Target, the UPF0235 protein DCW68_06425 from Alphaproteobacteria (possibly one domain of it): MMFTPTNNGLRFMVKLTPKGRKNALCGTISSPEGGEILKASVTAAPEDGKANEALIRLLSDSWDIPRATFCLTSGATSRLKGLFISGNPQALIGQAEGWPKISPGSKRK

Starting binder, a nanobody of 115 residues: QVQLQESGGGLVQPGGSLRLSCAASGSKVSEGVVGWYRQPPGKQREWVATITRSGYTMYADSVKGRFAISRDNAKNTVYLQMNDLKPEDTAVYYCNAYIKRRLSWGQGTQVTVSS

A model of the two together, with the target as the first chain:
């Protein structure tokens, strides 16, 4: 399971590649702790939080969730990032079943 | 329109058990994400447990190993089995469901754990 419910939202982990070829969700990998980590790439540079902002834009656009509901909870200077989506956990989990984990056209043929 | 009715609350001694029920009408619990929240006296409402459409269960750290959420599709009911109850489990417990893109809440049932 990629998402962890809290009182007021969901937490999840992302492995982010900055300065990539495109802004894309790249699937999931397993964590040693038994969860899933979302892989993503952005074209933005890592400096001054630009890659973090680009990640949030990518997620917001991919999942049709307002940018304001996301926040970074850990890993501001790390490729492994903790994120949070605010909202009712049941509603978010129900919506998340339809969220893509691979962007269209990002898969290698 | 989904209607949710909780039952099974009450007064119990520390170490005791209760089973809460959340009976639904108007939609099938098997088609939604259903969970339990609780509101302790003077505190904010907090998430307790969730069961997903596929039957996956998730729990708050404070209740793992003591509480179990389950679903009976034939009775259209979700249960919360609460074991080894502690005074800090005292709260109004609410059923909450997201079914057919609609969020619904039950009225709540009081659980009091007191010696």
């Amino acid at each position: 399971m990629m998402f962890t419910p809290t009182n007021n939202g969901l937490r999840f982990m992302v492995k982010l590649t900055p300065k990539g070829r495109k802004n894309a969700l790249c699937g999931t990998i397993s964590s040693p702790e038994g969860g899933e980590i979302l892989k993503a790439s952005v074209t933005a540079a890592p400096e001054d939080g630009k890659a973090n902002e680009a990640l949030i834009r990518l997620l917001s656009d991919s999942w049709d969730i307002p940018r304001a509901t996301f926040c970074l909870t850990s890993g501001a200077t790390s490729r492994l990032k903790g994120l949070f989506i605010s909202g009712n956990p049941q509603a978010l989990i129900g919506q998340a079943e339809g969220w893509p984990k691979i962007s269209p056209g990002s898969k290698r043929k | 329109q989904v209607q949710l009715q909780e039952s099974g609350g009450g007064l119990v001694q520390p170490g005791g058990s209760l089973r809460l029920s959340c009976a639904a009408s108007g939609s099938k619990v098997s088609e939604g994400v259903v969970g339990w929240y609780r509101q302790p006296p003077g505190k904010q409402r907090e998430w307790v447990a969730t069961i997903t459409r596929s039957g996956y269960t998730m729990y708050a750290d404070s209740v793992k190993g003591r509480f179990a959420i389950s679903r009976d599709n034939a009775k259209n009911t979700v249960y919360l089995q609460m074991n080894d109850l502690k005074p800090e489990d005292t709260a109004v417990y609410y059923c909450n469901a997201y079914i057919k893109r609609r969020l619904s809440w039950g009225q709540g049932t009081q659980v009091t754990v007191s010696s």

The target's site consists of a helical stretch (Pro89, Gln90, Ala91, Ile93, Gly94, Gln95 and Glu97), the loop residue Asn88 just before it, and a patch near the N terminus, with Pro5 and Thr6 in a strand and Met1, Phe3 and Asn7 in loops. Numbering runs sequentially along each chain, without an antibody scheme. All structures and binding changes here are computed predictions, not experimental observations. Each design is made from the working design, the best so far, and compared with it.

## Design 1: positions 53 and 96

The binder's Arg53 (CDR2) changes to Ile and Asn96 (CDR3) to Ser. Arg53 forms a salt bridge with target Glu97, and Asn96 hydrogen bonds to target Asn88.

The pair is predicted to be deleterious. Ile53 only grazes Glu97, and Ser96 hardly reaches target Asn88 or Gln90. Losing both polar links probably explains the result, though their shares cannot be separated.

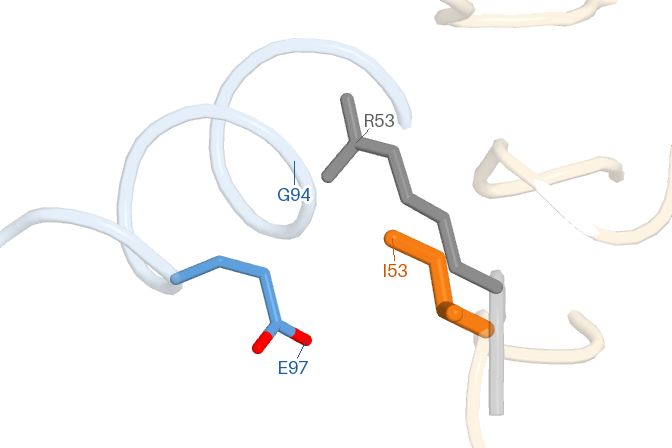
Arg53 to Ile near target Gly94 and Glu97, with the old side chain gray, the new one orange and target residues blue. In every panel, a dashed line is a polar contact in that particular model; the text follows the consensus of the predictions, so the two can differ.

## Design 2: positions 52 and 103

Thr52 (CDR2) changes to Gly and Leu103 (CDR3) to Tyr. Thr52 lies at the fringe of target Ile93 and Glu97, while Leu103 rests against target Asn88.

Computed binding goes down sharply, and the model finds no reliable placement for the binder. Glycine may loosen CDR2, or the larger tyrosine may fit poorly beside Asn88.

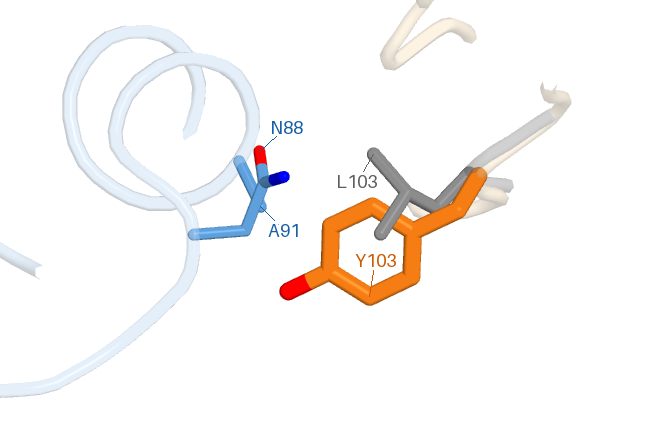
Leu103 to Tyr, overlaid on the working design's pose, with target Asn88 and Ala91.

## Design 3: positions 56 and 98

Tyr56 (CDR2) changes to Asn and Tyr98 (CDR3) to Thr. The first ring touches target Met1, and the second lies across target Gln90, Ala91, Gly94 and Gln95.

This is predicted to destabilize the complex greatly, leaving its arrangement uncertain. Both replacements are small and polar, and threonine is unlikely to cover as much helix as a ring.

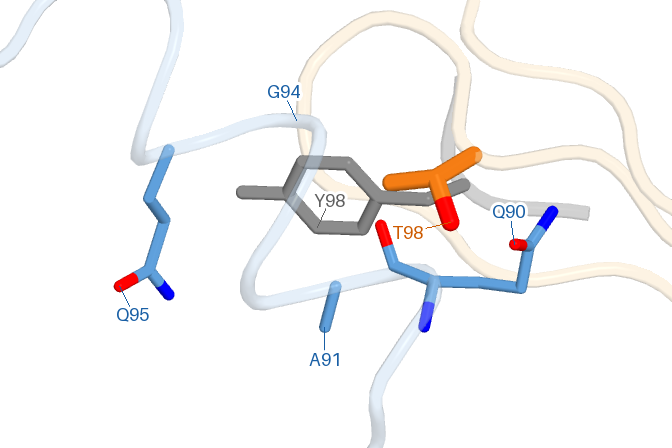
Tyr98 to Thr, with target Gln90, Ala91, Gly94 and Gln95.

## Design 4: positions 56 and 103

Tyr56, next to target Met1, changes to Phe. Leu103, against target Asn88, changes to Pro.

The changes are predicted to be strongly deleterious, and no dependable pose emerges. Phenylalanine removes only a hydroxyl, so proline is the likelier cause: it restricts the backbone and could distort CDR3.

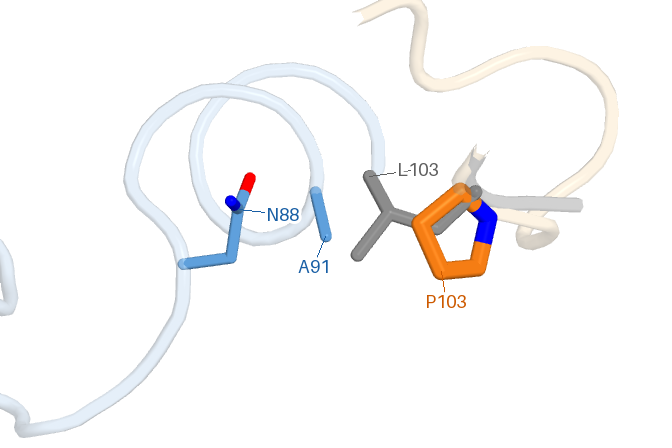
Leu103 to Pro, overlaid on the working design's pose, with target Asn88 and Ala91.

## Design 5: positions 33 and 98

Val33 (CDR1) changes to Phe and Tyr98 to Gly. Val33 sits against target Gln90 and Ile93, and Tyr98 covers the adjoining helix face.

Computed binding goes down a long way, with no trustworthy complex to inspect. Phenylalanine may crowd a space suited to valine, while glycine gives up all of the tyrosine's side-chain packing.

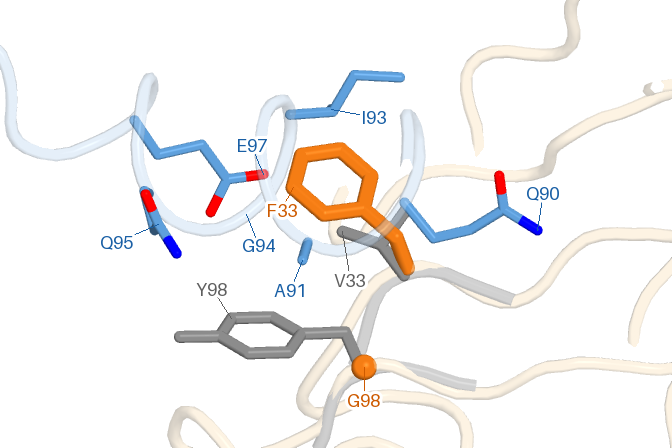
Val33 to Phe and Tyr98 to Gly, overlaid on the working design's pose, with target Gln90, Ala91, Ile93, Gly94, Gln95 and Glu97.

## Design 6: positions 34 and 96

Val34 (CDR1) changes to Ser and Asn96 to Glu. Val34 has only marginal contact with target Gln90, and Asn96 hydrogen bonds to target Asn88.

The pair is predicted to be beneficial, and this becomes the working design. Ser34 stays marginal, but Glu96 hydrogen bonds to both Asn88 and Gln90. Its longer side chain and carboxylate seem well suited to these two amides, although an indirect contribution from Ser34 is possible.

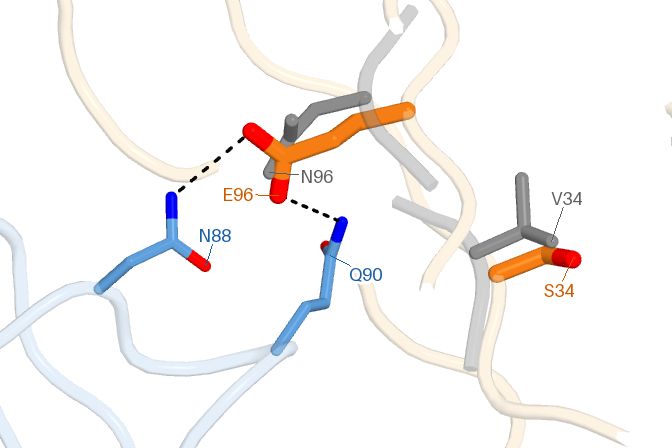
Asn96 to Glu and Val34 to Ser, with target Asn88 and Gln90.

## Design 7: positions 50 and 56

Thr50 (CDR2) changes to Ile and Tyr56 to Leu. Thr50 hydrogen bonds to target Gln90, and Tyr56 leans on target Met1.

Computed binding goes up, so both changes join Ser34 and Glu96 in the working design. Ile50 gives up the hydrogen bond but packs against target Pro5, Gln90 and Ile93, and Leu56 keeps the Met1 contact. The binder's Val33 now reaches target Gly94 and its Trp47 packs against target Asn7, while its Tyr37 stops packing against Gln90. Filling the nonpolar space between Pro5 and Ile93 plausibly outweighs the lost bond.

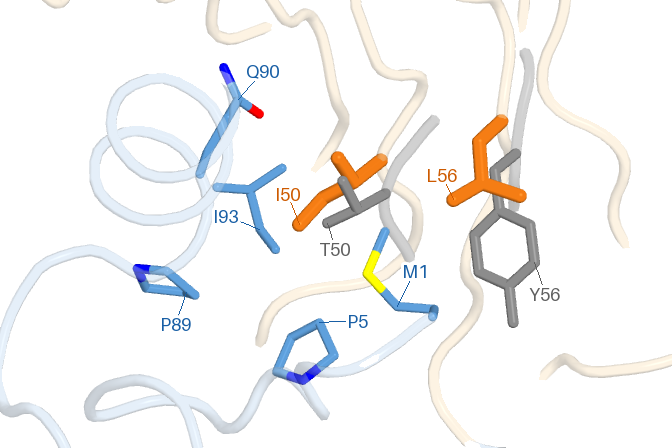
Thr50 to Ile and Tyr56 to Leu, with target Met1, Pro5, Pro89, Gln90 and Ile93.

## Design 8: positions 34 and 96

Ser34 changes back to Val and Glu96 back to Asn. Ser34 skims target Gln90. Glu96 now hydrogen bonds to target Asn88, packs against Gln90 and bonds to it through the binder's backbone.

The reversal is predicted to destabilize the complex greatly. Val34 remains peripheral, and Asn96 holds Gln90 but misses Asn88. The binder's Gly35 loses its backbone bond to Gln90, although Arg53 gains a bond to the backbone of target Gly94. The Ser34 and Glu96 pair therefore still matters alongside Ile50 and Leu56, perhaps because glutamate engages both amides at once.

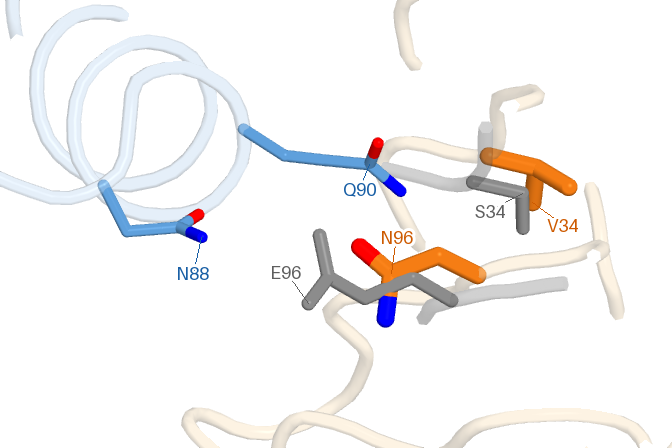
Glu96 to Asn and Ser34 to Val, with target Asn88 and Gln90.

## Design 9: positions 56 and 98

Leu56, on target Met1, changes back to Tyr. Tyr98, on target Ala91, Gly94 and Gln95, changes to Glu.

Computed binding goes down steeply. Tyr56 still meets Met1, but Glu98 keeps only Ala91, and new contacts from the binder's Tyr37 to target Asn88 and Gln90 do not compensate. The small alanine and glycine probably offer a flat surface that suits a ring better than a flexible, charged chain.

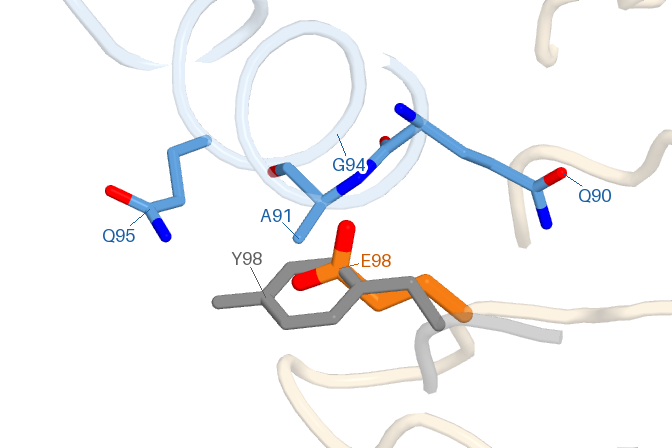
Tyr98 to Glu, with target Gln90, Ala91, Gly94 and Gln95.

## Design 10: positions 50 and 96

Ile50 changes to Val and Glu96 to Thr. Ile50 contacts target Pro5, Gln90 and Ile93, while Glu96 links target Asn88 and Gln90.

These changes are predicted to be deleterious. Val50 retains only Gln90, and Thr96 bonds to Gln90 but not Asn88, which the binder's Tyr37 picks up. The binder also loses the Gly35 bond to Gln90 and the packing of Trp47 against target Thr6 and Asn7. Both new side chains appear too short to span their former partners.

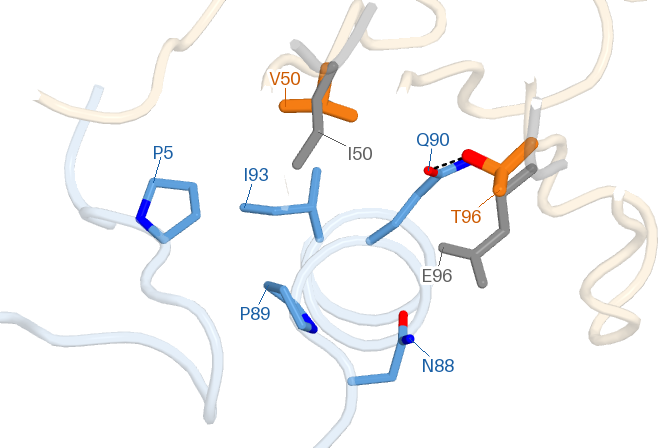
Ile50 to Val and Glu96 to Thr, with target Pro5, Asn88, Pro89, Gln90 and Ile93.

## Design 11: positions 34 and 35

In CDR1, Ser34 changes to Ile and Gly35 to Arg. Ser34 just brushes target Gln90, to which Gly35 makes a backbone hydrogen bond.

A large destabilization is predicted, and the binder cannot be placed with confidence. With Gln90 so close to the backbone at position 35, there is probably little room for arginine.

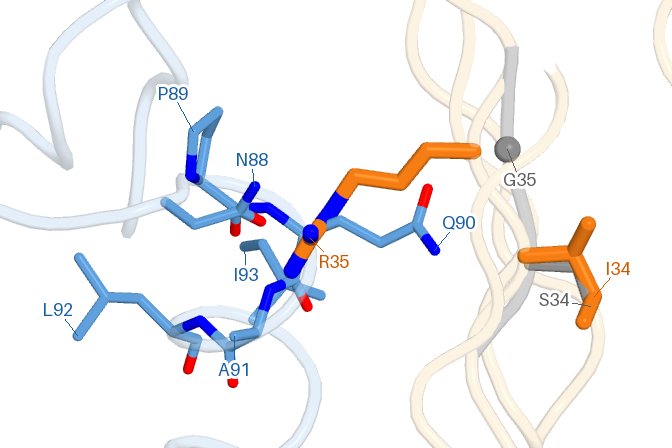
Gly35 to Arg and Ser34 to Ile, overlaid on the working design's pose, with target Asn88 through Ile93.

## Design 12: positions 52 and 96

Thr52, at the edge of target Ile93 and Glu97, changes to Gly. Glu96, bonded to target Asn88 and Gln90, changes to Gln.

Computed binding goes down by a wide margin. Yet Gln96 bonds to both amides, and Gly52 still grazes Glu97. The binder's Ile50 trades target Ile93 for Pro89, and Leu103 gains target Ala91. These contacts do not explain so large a drop. The missing charge could matter, as could a floppier CDR2, since Gly52 also fares badly in design 2.

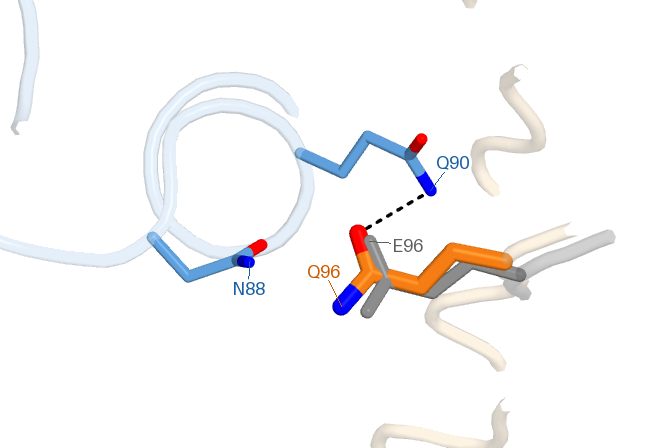
Glu96 to Gln, with target Asn88 and Gln90.

## Design 13: positions 33 and 98

Val33 changes to Glu and Tyr98 to Leu. Val33 nestles against target Gln90, Ile93 and Gly94, and Tyr98 against target Ala91, Gly94 and Gln95.

The pair is predicted to be highly deleterious, and the binding mode is unresolved. Glutamate would put a charge beside nonpolar Ile93, and leucine lacks the ring's flat face. Either could be responsible.

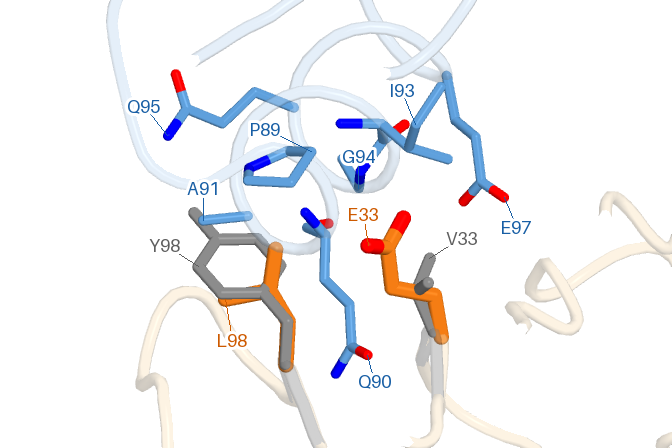
Tyr98 to Leu and Val33 to Glu, overlaid on the working design's pose, with target Pro89, Gln90, Ala91, Ile93, Gly94, Gln95 and Glu97.

## Design 14: positions 35 and 96

Gly35 changes to Thr and Glu96 to Asp. Both bond to target Gln90 through their backbones, and Glu96 also reaches target Asn88.

Computed binding goes down heavily, without a credible pose. Aspartate keeps the charge but is one carbon shorter, and branched threonine may obstruct Gln90.

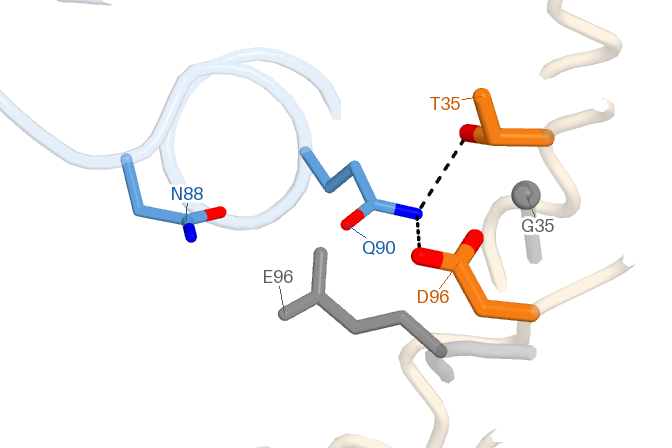
Glu96 to Asp and Gly35 to Thr, with target Asn88 and Gln90.

## Design 15: positions 50 and 103

Ile50, against target Pro5, Gln90 and Ile93, changes to Val. Leu103, against target Asn88, changes to Asn.

Together they are predicted to destabilize the complex severely. Val50 loses Pro5, and Asn103 leaves Asn88 and scarcely meets target Ala91. The binder's Trp36 and Tyr37 gain contacts around target Asn88 and Gln90, but Val33 loses Gln90 and Trp47 no longer packs against target Asn7. Thinner nonpolar packing at both changed positions is a likely cause.

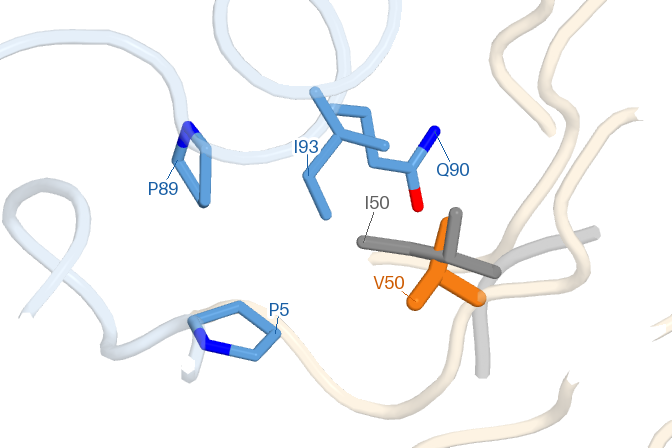
Ile50 to Val, with target Pro5, Pro89, Gln90 and Ile93.

## Design 16: positions 50 and 96

Ile50 changes back to Thr and Glu96 back to Asn. Ile50 spans target Pro5, Gln90 and Ile93, and Glu96 joins target Asn88 and Gln90.

The outcome is predicted to be strongly deleterious. Thr50 regains its bond to Gln90 but loses the packing, while Asn96 merely rests against Gln90. The binder's Tyr37 bonds to both amides, but its Gly35 bond to Gln90 and Trp47 packing against target Asn7 disappear. Ser34 and Leu56 remain, which suggests that the earlier gains depend on Ile50, Glu96 or both.

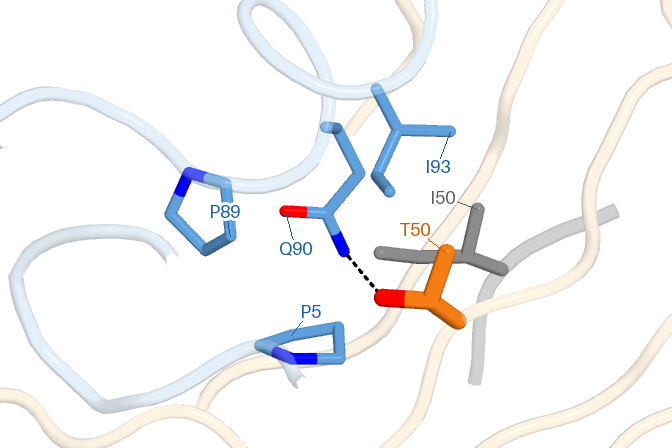
Ile50 to Thr, with target Pro5, Pro89, Gln90 and Ile93.

## The final design

Design 7 is the best overall, carrying Val34 to Ser, Thr50 to Ile, Tyr56 to Leu and Asn96 to Glu. Its computed binding is far better than that of the starting nanobody, and its interface is predicted with moderate confidence.

Final sequence: QVQLQESGGGLVQPGGSLRLSCAASGSKVSEGVSGWYRQPPGKQREWVAIITRSGLTMYADSVKGRFAISRDNAKNTVYLQMNDLKPEDTAVYYCEAYIKRRLSWGQGTQVTVSS

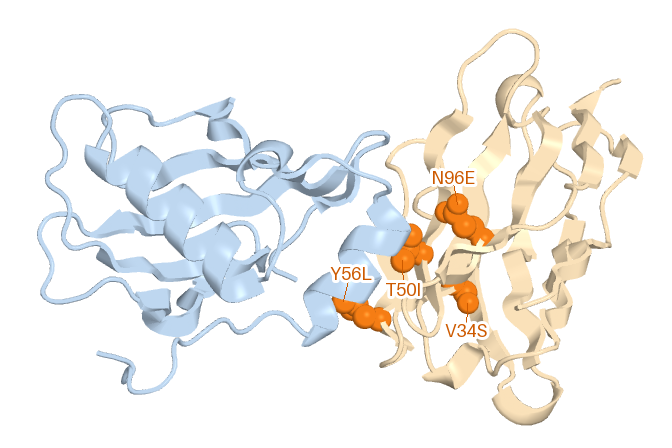
The whole final complex, with the target pale blue, the binder pale orange and side chains that differ from the start as orange spheres.

## What the predictions favor

Because every change is tested in a pair, single-position preferences are inferences. At target Asn88 and Gln90, the predictions favor a long hydrogen-bond acceptor at binder position 96, with glutamate the best tried, and a glycine at 35 whose backbone can approach Gln90. Target Pro5 and Ile93 suit nonpolar packing from the binder's Ile50 and Met58. The helix face around target Gly94 suits compact Val33 and the flat ring of Tyr98.

Around this core, the favored binder keeps Arg53 paired with target Glu97, Trp47 along target Pro5 to Asn7, Leu56 on target Met1 and Leu103 on target Asn88. The predictions argue against shortening the binder's side chains at 50 or 96, adding one at 35, putting bulk or charge at 33, removing the ring at 98, and introducing glycine at 52 or tyrosine, proline or asparagine at 103.